Interviewer: The target is the amidotransferase component of anthranilate synthase/para-aminobenzoate synthase.

Target sequence: MIFVLDNYDSFTYNLVQRFGEIDNSLEIHVARNDQISLDEIAKLQPERILISPGPCTPAEAGISKKVIEQFGKTIPLLGVCLGHQCIAELFGAKVVRANRLMHGKVSSITHDEKRLFKGITNPMIATRYHSLIVPEETLPDEMELTAWTDEFGEREVMGIRHRKYPIDAVQFHPESFLTEEGTKLLENFLSL

Starting binder: MKEMIVNLDIVVKKKGKKKTFNILFEVELSNGTTILMFSKLSEGQLDKAFSRMDKLIKRSLKEL

Co-folded model of the target and the binder:
Amino acid sequence: MIFVLDNYDSFTYNLVQRFGEIDNSLEIHVARNDQISLDEIAKLQPERILISPGPCTPAEAGISKKVIEQFGKTIPLLGVCLGHQCIAELFGAKVVRANRLMHGKVSSITHDEKRLFKGITNPMIATRYHSLIVPEETLPDEMELTAWTDEFGEREVMGIRHRKYPIDAVQFHPESFLTEEGTKLLENFLSL
Amino acid sequence: MKEMIVNLDIVVKKKGKKKTFNILFEVELSNGTTILMFSKLSEGQLDKAFSRMDKLIKRSLKEL
């Protein structure tokens, strides 16, 4: 089963539907970032953990960073949008306001063709919904850049991975109908 | 008061003589956890799907 820490995400059912399209018997256990304890999550014995999108900043994401810190060393973990930002900030990167607000626009995303991105068209097309970014120059050595866009003459971080732990993150929304091959990315996550 | 809320949404789609069933099954627990399962099924897969839902309901009832 998959545990999803819900950061009050408006699109949680899109994730559920995408996972169900991959495996129609998959149980997805969801709890909000302020309504479950670390011990309760441990008792579920999740095979995979997802830190959901959500509003606001990593500081307002409840137990998201604690979940990443406690479970991400051993349980494959994916952070999406706000979850990506929580991972980046936990490991020492900065999260800052973007100069451009992205509201449901699609972007061309270049990636490394490894792990989450294995067998995915390069570049891939993905939907973005964010006002915050992780500046590439603030990424610590233990984090690897795995995906980016440069559509506006500036390179923007779109994915990162921990070099040691099974922690992967994307700034874009693989669960969106407009993200081509987003279901394949989620299938790759289930295979880690 | 403790409660368990079970939601079942079924969308039946027919193309020619074939029927497909999009099923969203949801169990809301009083501890703030929700268990979700989405299935896109042919008619011949329904009995196994309802068996999985029954097992999930019974397991969840033990945790009240």
């Amino acid at each position: 089963m998959i545990f999803v820490l819900d950061n009050y995400d408006s699109f949680t059912y899109n994730l559920v539907q995408r996972f169900g399209e991959i495996d129609n018997s998959l149980e997805i256990h969801v709890a909000r970032n302020d309504q479950i304890s670390l011990d309760e999550i441990a008792k579920l014995q999740p095979e995979r953990i997802l830190i959901s999108p959500g509003p606001c900043t990593p500081a307002e994401a409840g137990i998201s960073k604690k979940v990443i810190e406690q479970f991400g060393k051993t349980i494959p973990l994916l952070g999406v949008c706000l979850g990506h930002q929580c991972i980046a900030e936990l490991f020492g990167a900065k999260v800052v306001r973007a100069n451009r607000l992205m509201h449901g626009k699609v972007s061309s995303i270049t990636h490394d063709e490894k792990r989450l991105f294995k067998g995915i068209t390069n570049p891939m097309i993905a939907t973005r919904y964010h006002s915050l970014i992780v500046p590439e120059e603030t990424l610590p050595d233990e984090m690897e850049l795995t995906a980016w866009t440069d559509e506006f003459g500036e390179r923007e971080v779109m994915g990162i991975r921990h070099r040691k732990y099974p922690i992967d993150a994307v700034q874009f929304h693989p669960e969106s109908f407009l993200t081509e091959e987003g279901t394949k990315l989620l299938e790759n996550f289930l295979s880690l | 008061m403790k409660e368990m809320i079970v939601n079942l949404d079924i969308v039946v789609k027919k193309k020619g003589k074939k029927k497909t069933f999009n099923i969203l099954f949801e169990v809301e627990l009083s501890n703030g956890t929700t268990i979700l399962m989405f299935s896109k099924l042919s008619e011949g897969q329904l009995d196994k799907a309802f068996s999985r839902m029954d097992k999930l309901i019974k397991r969840s009832l033990k945790e009240l």

Designer: Every structure and binding outcome here is a computed prediction, not a measurement.

Interviewer: Tell me whether the binder mutations S30K and M53I affect binding.

Designer: They seem to: predicted binding improves, making this variant the running best. In a binder loop, Lys30 grazes target Gln35, whereas Ser30 had no steady contact. Helix position 53 makes none before or after. So small a change hardly explains the gain, and neither mutation can take sole credit.

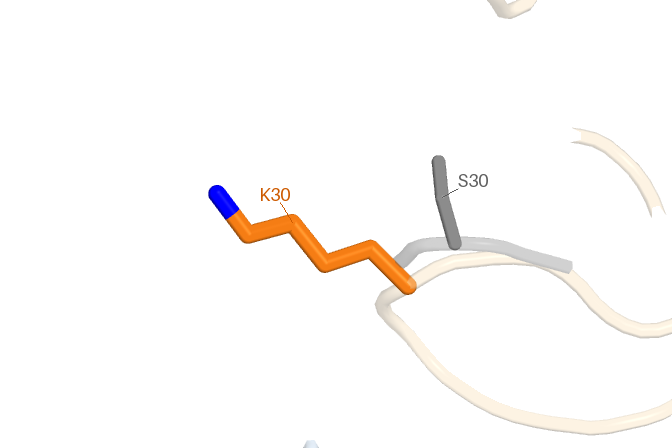
S30K, with no target residue near enough to draw; close-ups show old side chains gray, new ones orange and target residues blue. Only one of the repeated predictions is pictured each time, with dashes for its possible hydrogen bonds; the text counts only contacts that most of the models share.

Interviewer: Do I35A and F38V leave the target bound more firmly than the running best does?

Designer: No, far less firmly in the prediction. Both sit on the binder's third strand. Ala35 keeps the backbone hydrogen bond to target Ile28 but loses isoleucine's contact with target Val16. Val38 rests against target Asn24, which Phe38 only brushed. Lost hydrophobic packing may be the cost, though the two effects can't be separated.

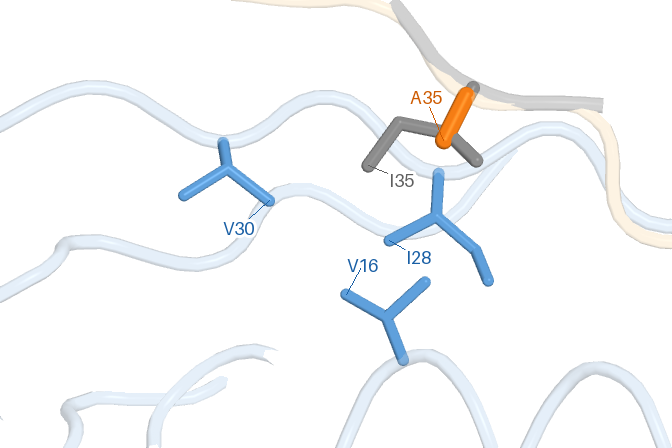
I35A, with target Val16, Ile28 and Val30.

Interviewer: Would R59G be worth keeping?

Designer: No, predicted binding declines sharply. The binder's helix loses its salt bridge from Arg59 to target Glu27, and binder Arg52 loses its hydrogen bond to the backbone of target Asn24. That charge pair probably anchors the helix, which flexible glycine may also destabilize.

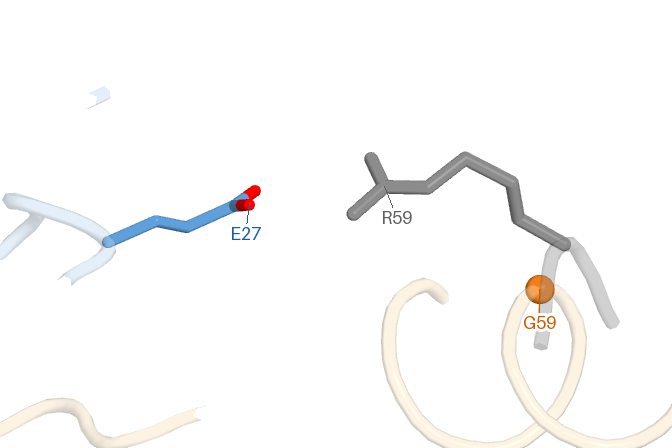
R59G, with target Glu27.

Interviewer: Do K30M and F38W improve binding?

Designer: No, they make predicted binding much worse. Binder Lys30 and Phe38 had only glancing contacts, with target Gln35 and Asn24 respectively, yet the variant has no reliable modelled placement. Those contacts don't explain it, though tryptophan's bulk could be hard to accommodate.

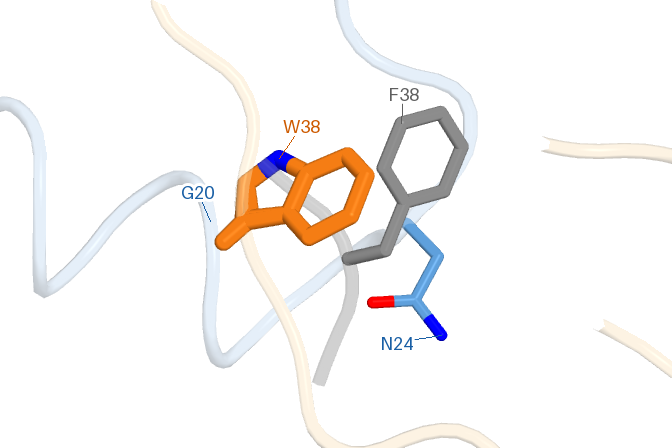
F38W laid onto the earlier design's pose, with target Gly20 and Asn24.

Interviewer: Tell me whether L36R and F38I make a difference.

Designer: They seem to: predicted binding weakens greatly, and the binder's position becomes uncertain. Its Leu36 lay against target Glu27, while Phe38 skimmed target Asn24. Arginine might look a natural partner for glutamate, but no such pairing can be established here, and either mutation could be responsible.

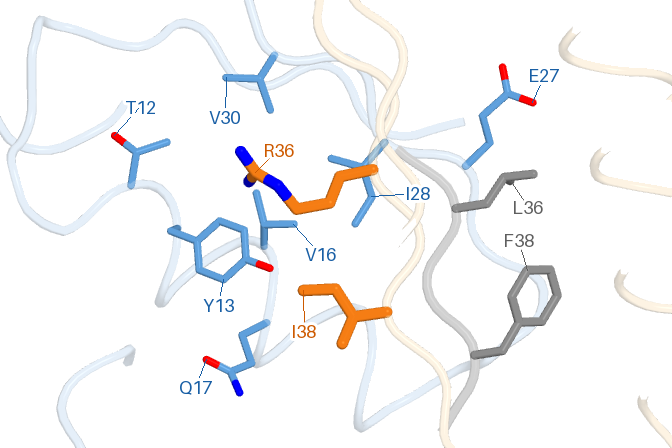
L36R and F38I laid onto the earlier design's pose, with target Thr12, Tyr13, Val16, Gln17, Glu27, Ile28 and Val30.

Interviewer: Is the target held more firmly with T34D and S39A?

Designer: No, the predicted hold is far weaker, with no dependable docking. On the third strand, binder Thr34 touched target Glu27 and hydrogen-bonded to target His29. Aspartate there could repel the glutamate. Loop residue Ser39 bonded to target Asn24 through its backbone, which alanine could in principle still do.

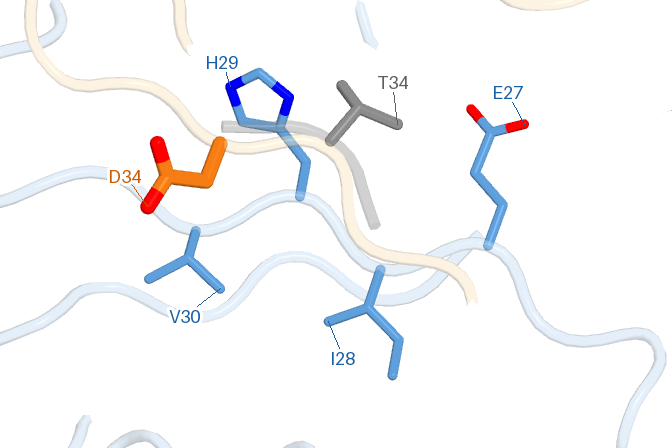
T34D laid onto the earlier design's pose, with target Glu27, Ile28, His29 and Val30.

Interviewer: If M37I and R52T were adopted, would binding benefit?

Designer: No, it is predicted to fall steeply, and the complex can't be modelled with confidence. Binder Met37 lay against Gln17 and Gly20 of a target helix. Binder Arg52 reached from its own helix to hydrogen-bond with the backbone of target Asn24 and Ser25. Threonine is probably too short to do that.

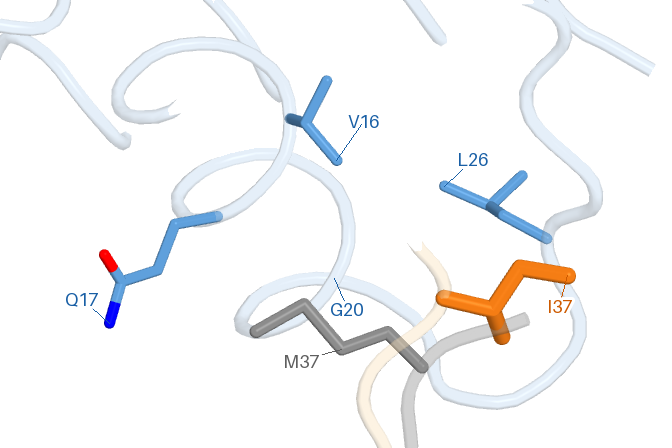
M37I laid onto the earlier design's pose, with target Val16, Gln17, Gly20 and Leu26.

Interviewer: Do L41A and R52S improve binding?

Designer: No, predicted binding is far worse. Ala41, in a binder loop, loses leucine's light touch on target Asn24. Ser52 loses arginine's hydrogen bonds to the target loop and its packing against target Ser25. Binder Lys40 gains a backbone hydrogen bond to that Asn24, apparently too little to compensate.

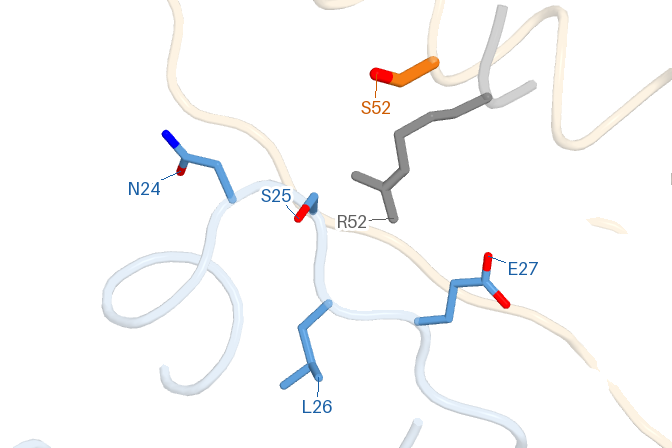
R52S, with target Asn24, Ser25, Leu26 and Glu27.

Interviewer: Tell me whether F38R alone affects binding.

Designer: It seems to: predicted binding weakens drastically, leaving no trustworthy placement. Binder Phe38 hardly reaches target Asn24, so its contacts don't account for this. Since every variant replacing it fares badly, I suspect the ring supports the binder's fold or positions its strand.

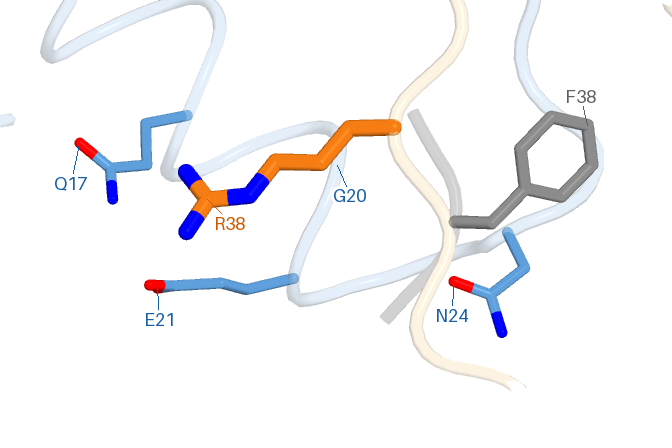
F38R laid onto the earlier design's pose, with target Gln17, Gly20, Glu21 and Asn24.

Interviewer: Does L24R leave the target more firmly bound?

Designer: Yes, more firmly in the prediction, and it becomes the running best. On the binder's second strand, Arg24 lies against target Tyr13 as leucine did, while binder Met37 gains contact with target Val16. Arginine's flat, charged tip may suit the aromatic ring, or the interface may settle more snugly.

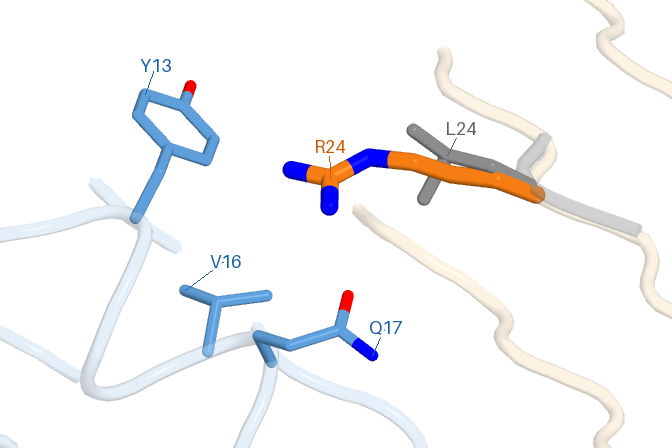
L24R, with target Tyr13, Val16 and Gln17.

Interviewer: Would K30R and L36A be worth adopting?

Designer: No, predicted binding declines. Where lysine only grazed target Gln35, binder Arg30 hydrogen-bonds to it and forms a salt bridge with target Glu40, which binder Asn31 now touches too. But Ala36 gives up leucine's packing on target Glu27, merely brushing target Leu26, and binder Arg24 leaves target Tyr13. The lost packing seems to outweigh the new polar bonds.

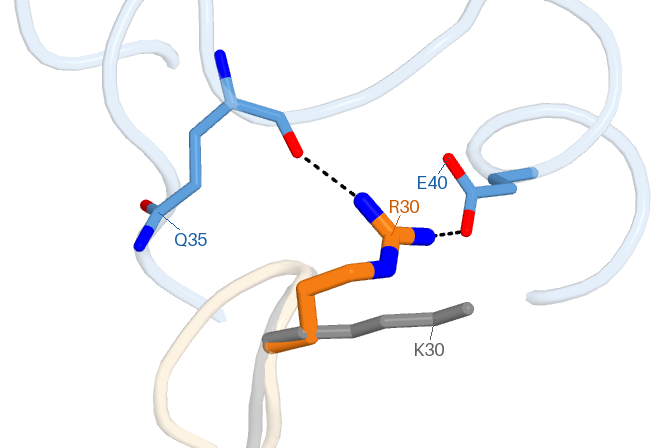
K30R, with target Gln35 and Glu40.

Interviewer: Do M37P and L41I improve binding?

Designer: Yes, in the prediction, so both join the running best. Binder Met37 covered target Val16, Gln17 and Gly20; Pro37 sits against Gly20 and Ile28. Binder Ile41 makes fuller contact with target Asn24 than leucine did, and binder Ser39 now meets target Glu21. Proline's compact ring may fit between the target's helix and strand, but the credit belongs to the pair.

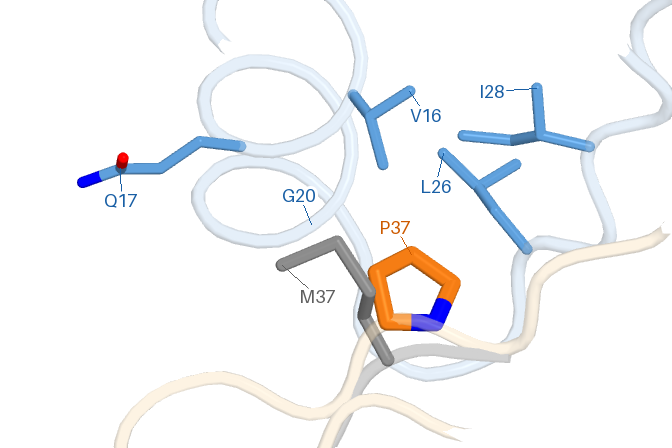
M37P, with target Val16, Gln17, Gly20, Leu26 and Ile28.

Interviewer: Tell me whether N31L and R52Y change binding.

Designer: They seem to: predicted binding weakens severely, and no convincing arrangement emerges. In its loop, binder Asn31 hydrogen-bonded to target His29 and Glu40 and rested on target Ile36. Leucine's side chain can't form hydrogen bonds. Binder Arg52 bonded to the backbone of target Asn24, Ser25 and Leu26, a network tyrosine is unlikely to reproduce.

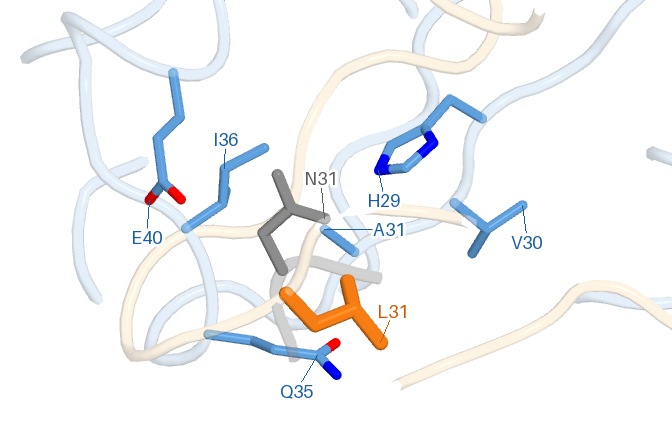
N31L laid onto the earlier design's pose, with target His29, Val30, Ala31, Gln35, Ile36 and Glu40.

Interviewer: Is the hold firmer with I35V and R52Y?

Designer: No, it is predicted to be much looser. Binder Val35 keeps the contact with target Val16 and the backbone bond to target Ile28 but, a carbon shorter, misses target Tyr13. Binder Tyr52 only skims target Ser25, with arginine's hydrogen bonds gone. Both losses could contribute.

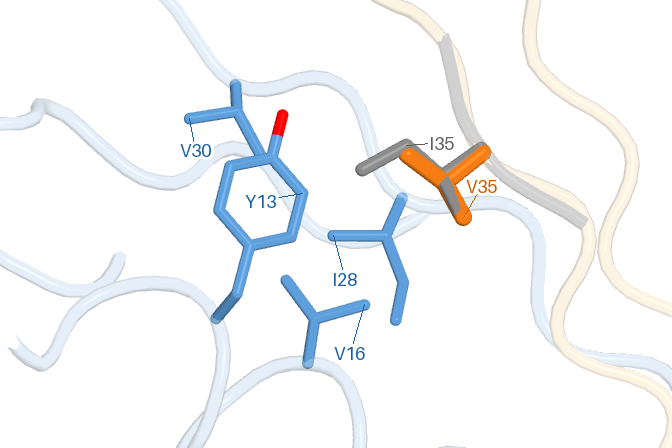
I35V, with target Tyr13, Val16, Ile28 and Val30.

Interviewer: Would R24K and R59K be worth keeping?

Designer: No, predicted binding declines. Binder Lys24 loses arginine's by now faint contact with target Tyr13, and Lys59 just brushes target Glu27 instead of forming a salt bridge. Binder Ser39 also slips off target Glu21. The charges are unchanged, so arginine's reach and broad tip probably matter.

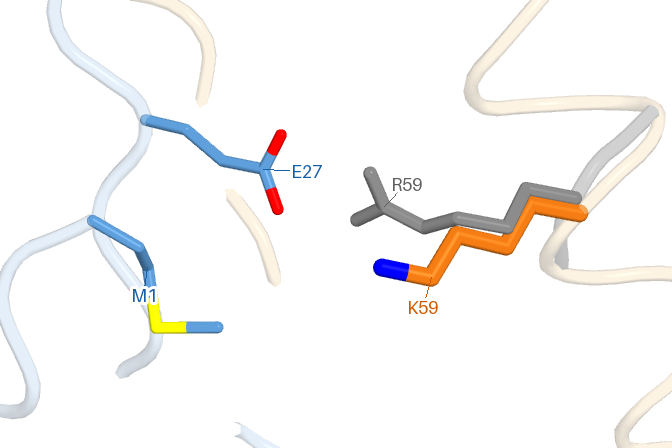
R59K, with target Met1 and Glu27.

Interviewer: Which design is best overall?

Designer: The one carrying L24R, S30K, M37P, L41I and M53I. It is predicted to bind far better than the start, with a confidently modelled interface.

Final binder: MKEMIVNLDIVVKKKGKKKTFNIRFEVELKNGTTILPFSKISEGQLDKAFSRIDKLIKRSLKEL

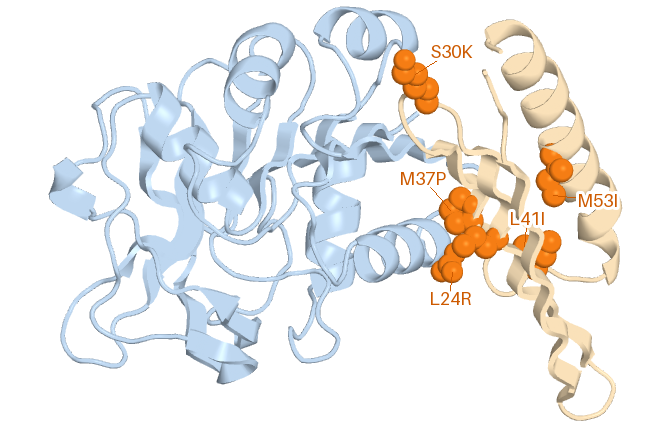
The whole final complex, with the target pale blue, the binder pale orange and side chains that differ from the start as orange spheres.

Interviewer: What does this target want from a binder?

Designer: The predictions favor a strand that pairs with the target's own, binder Thr33 and Ile35 bonding backbone to backbone with target Val30 and Ile28. Along it they favor threonine at 34 for target His29, full-sized hydrophobic side chains at 35 for target Tyr13 and Val16 and at 36 for target Glu27, and proline at 37, paired with isoleucine at 41. Polar Asn31 suits target Glu40.

They also favor binder arginines at 52 for the backbone of the target's Asn24 to Leu26 loop, at 59 for target Glu27, and at 24 beside target Tyr13. Avoid shortening those arginines, trimming the strand's hydrophobic side chains, putting an acid beside target Glu27, or replacing binder Phe38, however little it touches. Much of this rests on paired mutations; the preferences for Arg24, Phe38 and Arg59 have support from single changes.